# Recognition of a branched-chain-amino-acid transaminase by a minibinder

The target was the branched-chain-amino-acid transaminase from Prolixibacteraceae.

Target sequence: MIGFDNGSYRNLSEISIPITSLSINRGYGAFEFLEVINGKPFYGDRHVKRLLNSMNLLHLKTGFNDQLKEVLAALIAKNNLQNAFIKLFVLPHTAASHGWYEGALYAFPTTMPTYAESLYTHGARLVTKQYERFLPEAKSTNYLSGQFWMDACSDERVMDILFHDGQTVQETSRGNVFVVKDGQVITPADRVLKGITRDLVLELLEQLDLPAQERSIELSEFADVDEIFLTSTTKLVVPITTIDDWTVGDGTPGPITQQVMTQFELLRRQANER

Starting binder sequence: MLKLFRRRKRKIVKAYFKDYKNGISVSVLELKDGDYIVSIFDERDGKLTSETFLITPRGIKKLL

Computed backbone of the complex, before any changes:
Amino acid sequence: MIGFDNGSYRNLSEISIPITSLSINRGYGAFEFLEVINGKPFYGDRHVKRLLNSMNLLHLKTGFNDQLKEVLAALIAKNNLQNAFIKLFVLPHTAASHGWYEGALYAFPTTMPTYAESLYTHGARLVTKQYERFLPEAKSTNYLSGQFWMDACSDERVMDILFHDGQTVQETSRGNVFVVKDGQVITPADRVLKGITRDLVLELLEQLDLPAQERSIELSEFADVDEIFLTSTTKLVVPITTIDDWTVGDGTPGPITQQVMTQFELLRRQANER
Amino acid sequence: MLKLFRRRKRKIVKAYFKDYKNGISVSVLELKDGDYIVSIFDERDGKLTSETFLITPRGIKKLL
Repeated sequence: MIGFDNGSYRNLSEISIPITSLSINRGYGAFEFLEVINGKPFYGDRHVKRLLNSMNLLHLKTGFNDQLKEVLAALIAKNNLQNAFIKLFVLPHTAASHGWYEGALYAFPTTMPTYAESLYTHGARLVTKQYERFLPEAKSTNYLSGQFWMDACSDERVMDILFHDGQTVQETSRGNVFVVKDGQVITPADRVLKGITRDLVLELLEQLDLPAQERSIELSEFADVDEIFLTSTTKLVVPITTIDDWTVGDGTPGPITQQVMTQFELLRRQANER
Repeated sequence: MLKLFRRRKRKIVKAYFKDYKNGISVSVLELKDGDYIVSIFDERDGKLTSETFLITPRGIKKLL
């Protein structure tokens, strides 16, 4: 497998990060993660724009800002990718210059685990934690908290960790959350990473003449909604039928969730058919 | 006619989704104002397609 190493294309086994890197020693970095479907990036332009936004929020820059799409295309060609994932990192290795860190750009193809079909047909569980990511609008490399809490879960139905501030619900460790309440679809707008899948679902709902409401969701109202679903690049759209020990709705995937799941699957299958 | 819809806030009052296990799935959303949004998903030939309609007393409009 060939990766991009800050200006050079090389075998993944030849790509390394200095042990003195600021990315390791301070946990400083931005990343992106996107799907390749039928040899083309799935909404690659949106993923590139989000990486650039994350970098700006984190005061990171790279010499390759204008070349990100070309890097993706080159990795697809050099590895003959048809259906895969690509991860990009912007990692500073040295001290800041003029208040900004110069980050090395790394990009490489990867595979992701598949999820059990039963999680989509019967629904998954979220476990709540009172926590907020530092600068949640940026896709930083700081994922230790979510991984630590996921590893503590023995229930295979647990899909992700849902973050809240003690009053309002924000996001999950790797995704965004939507609820259906009183016939309306609602998702938090503030203090979240705005996922590409989240935004595509918002657009699908608009096309269905059912625009979602982007607003705060109180923890107390979250426990009393009709449907919940999770969105992420790797998990797609996942029905959530349990929050901690609470059953959502009747404990099965709801009909609005299933409409969204099916429309999003259609969107993915139609991607790059032209 | 667009003036009549410019301030509408869609609320779903009943929702139905059925997978018929033969490659057909149907979604029916009944709206508060008495309109319906109906989607028919078809995968019988291995390729997923859909048609989505807004159904009102005045007629049927394709949405997707």

All structures and binding outcomes described here were predicted by computation, not measured.

## Binder loops and the strand surface

The first trial made the mutation K11Y in the starting binder, and it was predicted to be damaging. K11, in a binder loop, had rested against Q184 on a strand of the target. With tyrosine there, the binder could not be placed reliably on the target, leaving no new contacts to examine. A flexible, charged side chain may suit this polar neighbour better than a rigid ring. The starting design remained the current lead.

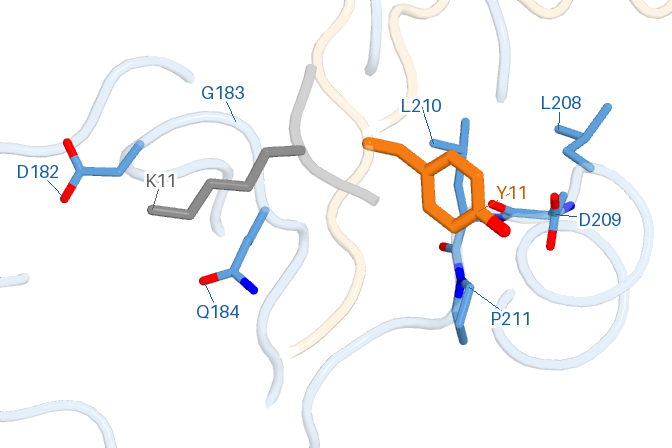
K11Y near target G183 and Q184, with the variant overlaid on the earlier pose, the old side chain in gray, the new one in orange and target residues in blue. In every panel, a dashed line is a polar contact in that particular model; the text counts only contacts that most of the models share.

S27E, in the binder's second strand, was also predicted to be damaging. The serine had only grazed Q259 on a target helix, yet the glutamate variant had no dependable binding mode. Plausibly, a longer, charged group could not be accommodated so close to the helix.

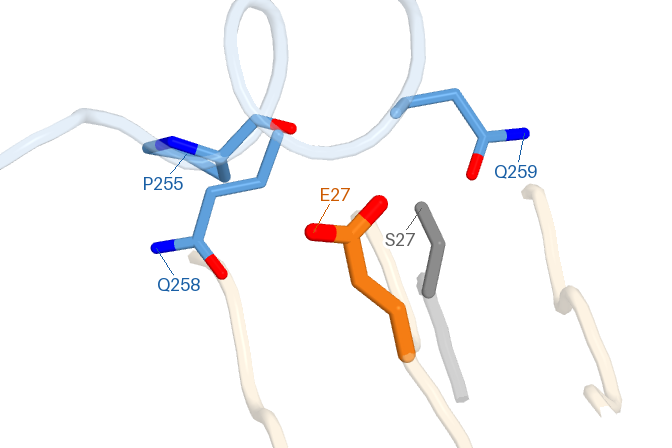
S27E beside target P255, Q258 and Q259.

For F41M, in the third strand, the prediction was again damaging. The binder's phenylalanine had lain across Q259, T262 and Q263 of the same target helix, and with methionine the modelled complex became uncertain. Both residues are hydrophobic, so the loss suggested that the broad, flat shape of the ring mattered.

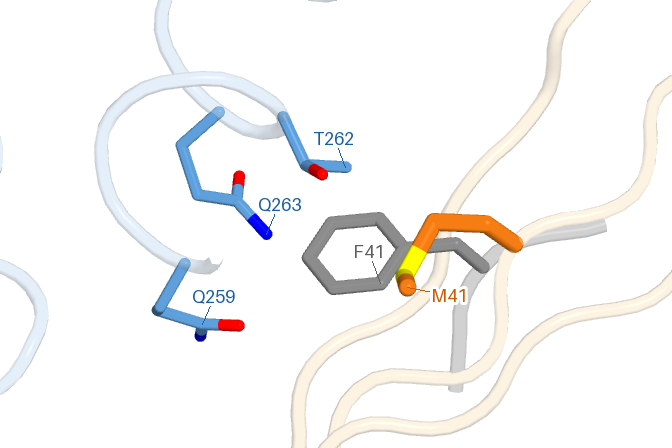
F41M facing target Q259, T262 and Q263.

The fourth trial combined R10E with S27E, and the pair was predicted to be damaging. R10, in a binder loop, had leaned on target D209 and formed a salt bridge with it, whereas S27 had lain just within reach of target Q259. No convincing arrangement emerged for the variant. Glutamate at position 10 would be expected to repel D209, but S27E had already been harmful alone, so the cost of the charge reversal could not be separated out.

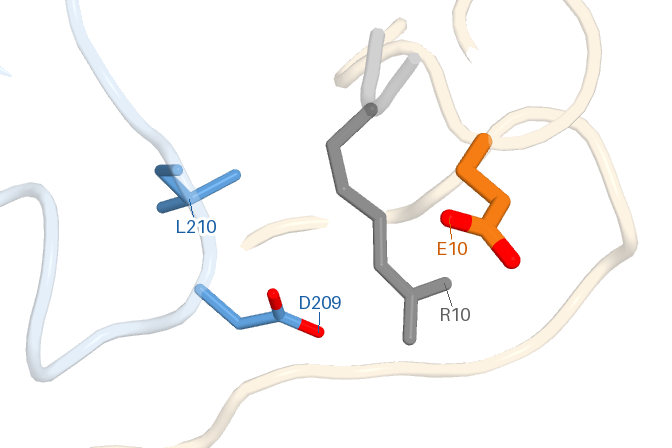
R10E near target D209 and L210, with the variant overlaid on the earlier pose.

I37K and F41I, introduced together in the third strand, were predicted to be damaging. Binder I37 had made a hydrophobic contact with target L210, and F41 had covered part of the target helix. The variant's position on the target was unresolved. Lysine would bring a charge against a leucine, and isoleucine, like methionine before it, lacks an aromatic face. Either could have been responsible.

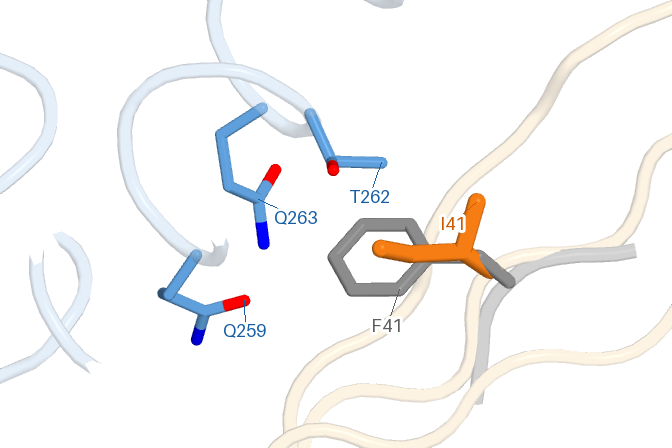
F41I at target Q259, T262 and Q263, with the variant overlaid on the earlier pose.

A damaging effect was predicted for R8Q as well. This binder loop arginine had held no persistent contact with the target, so the contacts did not explain why the glutamine variant lacked a reliable fit. One possibility was that its positive charge had helped near the acidic target residue D209.

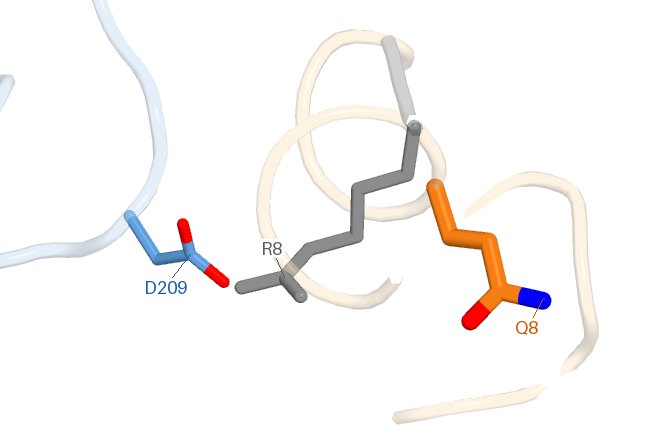
R8Q and target D209, with the variant overlaid on the earlier pose.

The seventh trial paired T49D with L63E and was predicted to be damaging. Binder T49, in the fourth strand, had just brushed target L266, while L63, in the fifth, had sat against target L208. The variant could not be positioned with confidence. Both mutations put carboxylates near leucines, which cannot make up for the water a charged group loses on burial, although neither was tested alone.

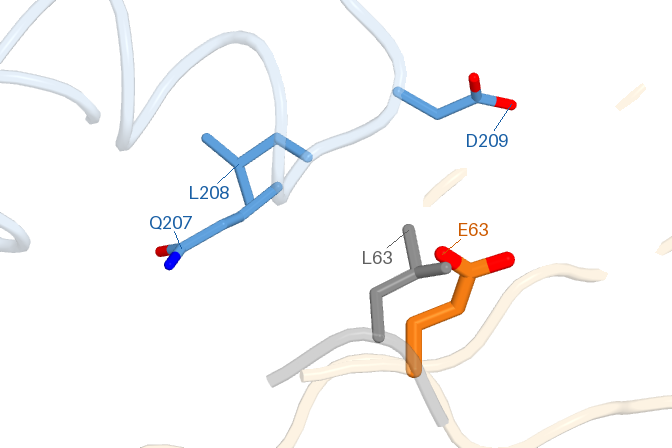
L63E near target Q207, L208 and D209, with the variant overlaid on the earlier pose.

R10H together with F17S was likewise predicted to be damaging. Binder R10 had paired with target D209, and F17, in the first strand, had covered target P255, Q258 and Q259. Again no trustworthy complex was obtained. Histidine is shorter than arginine and mostly uncharged at neutral pH, and serine offers little of phenylalanine's surface, so both contacts may have suffered. The starting design was still the current lead.

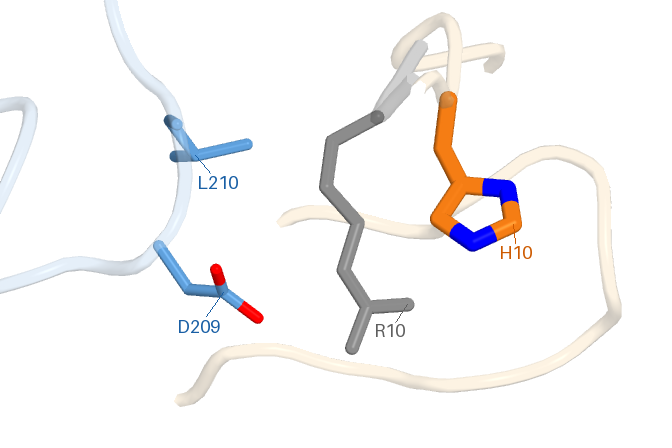
R10H near target D209 and L210, with the variant overlaid on the earlier pose.

F5R, in a loop near the binder's N-terminus, was predicted to be advantageous. Neither the phenylalanine nor the arginine kept a steady hold on the target, so direct contacts did not account for the gain. Replacing a hydrophobic ring with a charged side chain may have helped indirectly. This variant became the current lead.

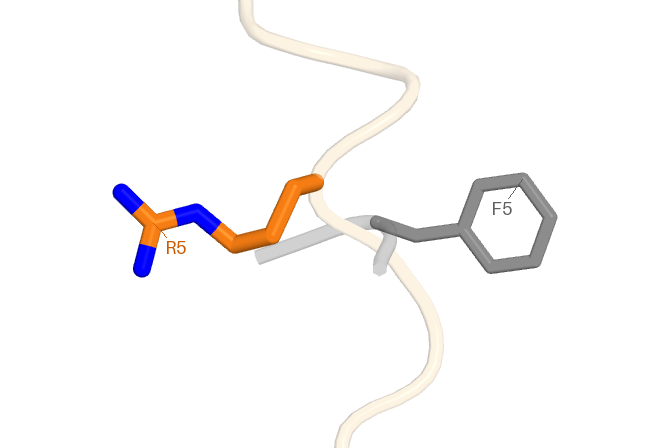
F5R in the binder, with no target residue near enough to be drawn.

## Along the target's C-terminal helix

The tenth trial introduced E43W, which was predicted to be advantageous. The glutamate, in a binder loop, had formed a salt bridge with target R269. Tryptophan gave up that pairing and instead lay against T262, E265 and R269 along the helix. An exposed salt bridge competes with water and often contributes little, whereas an indole can cover the nonpolar portions of several polar side chains. That wider coverage probably explained the gain, and E43W joined F5R in the current lead.

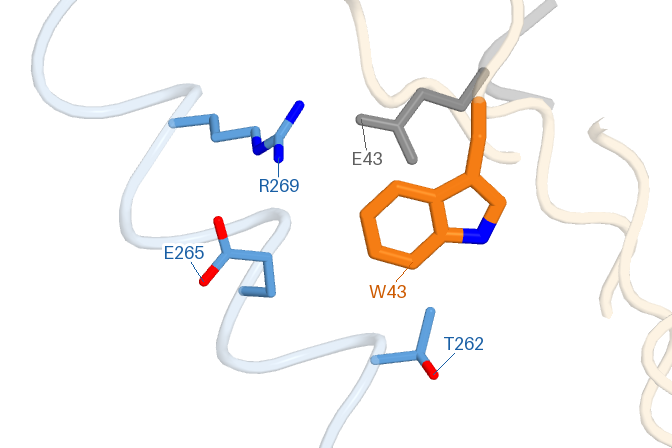
E43W alongside target T262, E265 and R269.

T49Y was predicted to be damaging and was not kept. The binder's threonine had made a marginal contact with target L266, and the tyrosine made no lasting contact at all. Next to it, binder L48 lost its contacts with target E265 and R269. The larger residue may have shifted this stretch of the binder and loosened its neighbour's fit.

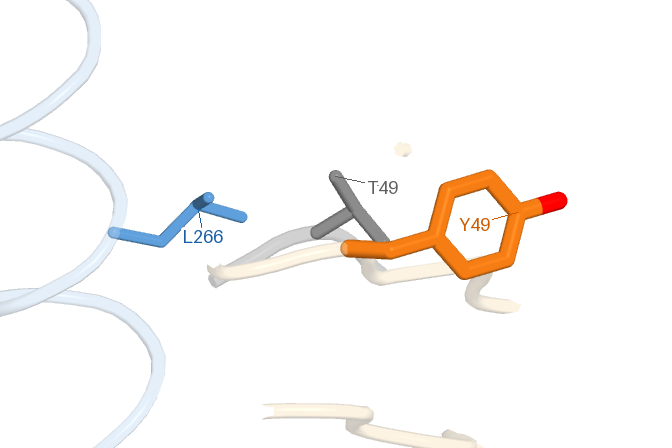
T49Y near target L266.

The double mutation F17W and L29I was predicted to be strongly advantageous. Binder W17 retained phenylalanine's contacts with target P255, Q258 and Q259, reached further to T262, and formed a hydrogen bond with Q258. Tryptophan offers both a larger ring system and an NH donor, which suits a surface of proline and glutamines. In the second strand, L29 had only skimmed target L210, I256 and Q259, whereas the branched I29 settled against the hydrophobic L210 and I256.

Binder W43 lost its contact with target R269, but the improved fit at these two sites apparently outweighed that. The large gain could not be assigned to either mutation alone, and both entered the current lead.

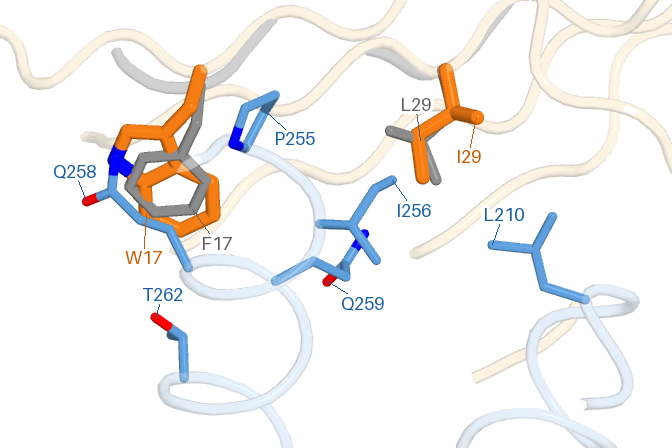
F17W and L29I among target L210, P255, I256, Q258, Q259 and T262.

An advantageous outcome was predicted for S50G, in the fourth strand. The binder's serine had lightly touched target Q263 and L266, and glycine kept only the faint contact with L266. No new interaction explained the improvement, though removing the side chain may have relieved crowding or spared a poorly satisfied hydroxyl. S50G was carried forward.

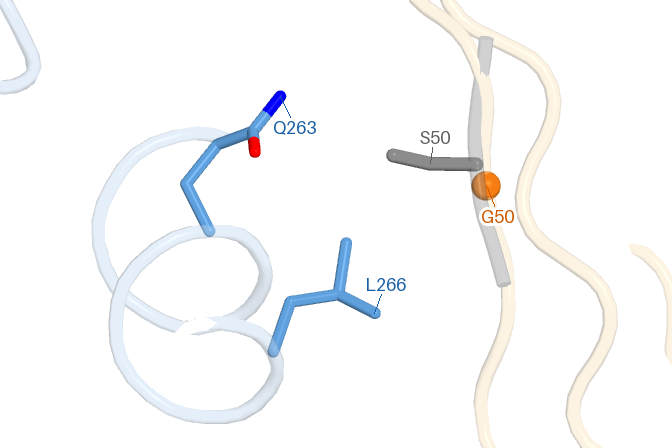
S50G near target Q263 and L266.

## The rim of the interface

L64M, at the binder's C-terminus, was predicted to be tolerated, with essentially no change. Leucine had rested against target Q207 and L208, and methionine preserved those contacts while extending to Q263. Either hydrophobic side chain seemed adequate here, and the added reach brought no evident benefit. The current lead kept L64.

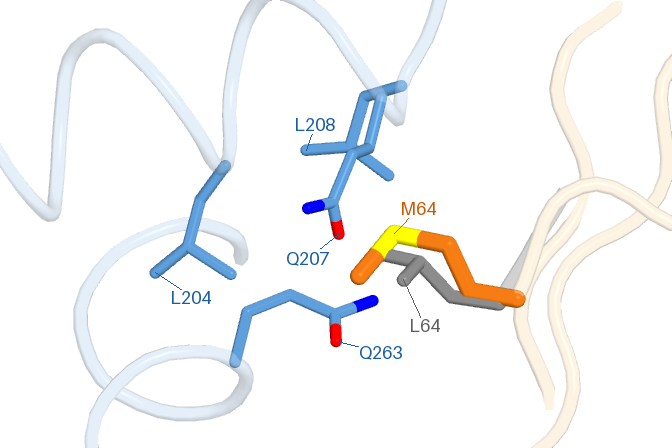
L64M beside target Q207, L208 and Q263.

Y16W, in the first strand, was also predicted to be tolerated, leaving the design about level with the current lead. Both rings made only glancing contact with target P255, so the larger one probably had little extra surface to cover. A salt bridge appeared elsewhere, between binder R7 and target D209, without improving the outcome. The mutation was not retained.

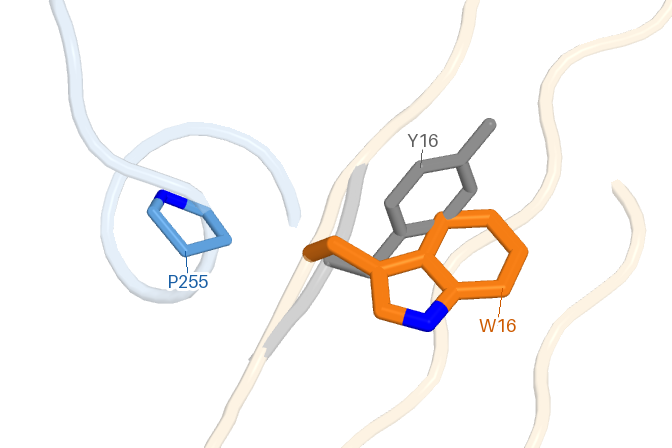
Y16W near target P255.

The prediction for I12S was damaging. From its binder loop, I12 had nestled against target G183, L210 and I256 and made a main-chain hydrogen bond with G183. Serine lost all of these and merely brushed target D182. Since serine has the same backbone groups, the isoleucine side chain had probably held the loop in position for that hydrogen bond. The current lead kept I12.

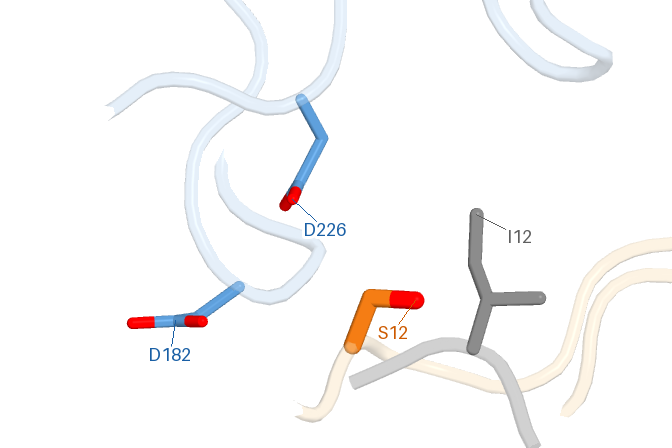
I12S with target D182 and D226, the earlier binder overlaid on the new pose.

K47D combined with L63F was predicted to be damaging. In a binder loop, K47 had scarcely reached target R269, whereas D47 formed a salt bridge with it. F63 kept leucine's contact with target L208 and added one with D209, and binder I37 also came to rest against L208. These added contacts did not explain the decline, and neither mutation could be singled out. The pair was not adopted, a reminder that more contacts need not mean stronger predicted binding.

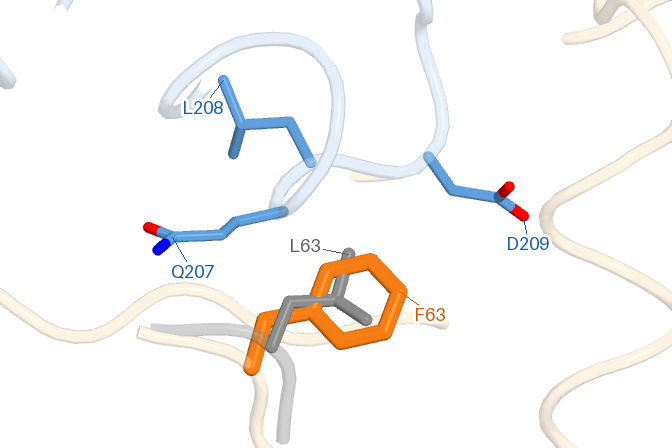
L63F beside target Q207, L208 and D209.

## The assembled interface

The best design overall carried F5R, F17W, L29I, E43W and S50G. It was predicted to be far better than the starting binder, and its interface was modelled with confidence.

Final binder sequence: MLKLRRRRKRKIVKAYWKDYKNGISVSVIELKDGDYIVSIFDWRDGKLTGETFLITPRGIKKLL

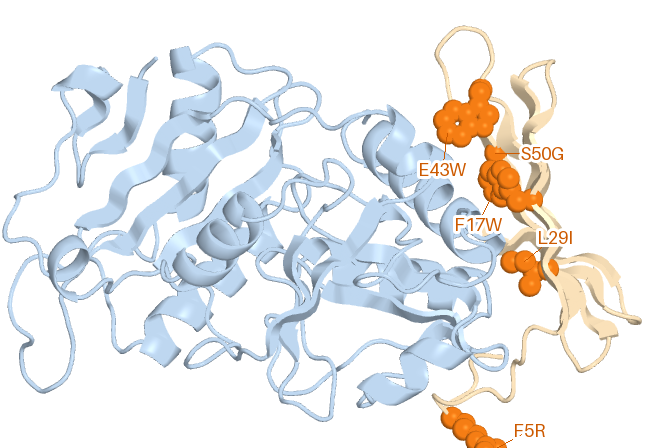
The whole final complex, with the target in pale blue, the binder in pale orange and side chains that differ from the start as orange spheres.

In this model, binder R8 joined R10 in pairing with target D209, and S27 hydrogen-bonded to target Q259, offering possible reasons for the earlier results with R8Q and S27E. The backbone of binder G46 bonded to target R269. W17 kept its broad contact with the helix, although its hydrogen bond to Q258 was not seen again, and W43 rested on T262.

## What the target asks of a binder

Along the target helix from P255 to R269, the predictions favored broad aromatic side chains at binder positions 17, 41 and 43, with A15 and L48 supplying further nonpolar contact. Small polar residues at 27, 39 and 52 provided hydrogen bonds to target Q259 and Q263, and glycine was preferred to serine at 50.

Target L208, L210 and I256 were met by aliphatic side chains at binder positions 12, 29, 37, 63 and 64, with I12 also bonding to the backbone of target G183. Near target D209, the predictions favored keeping arginines at binder positions 8 and 10, and beside Q184, lysine at 11.

The predictions argued against shrinking I12, removing the ring at 41, or placing glutamate at 27 or tyrosine at 11 or 49. Charges facing the target's leucines also appeared unfavorable, though that evidence came only from paired mutations. Overall, the predictions favored close nonpolar coverage of the helix and its neighbouring hydrophobic patch, with positive charge beside D209.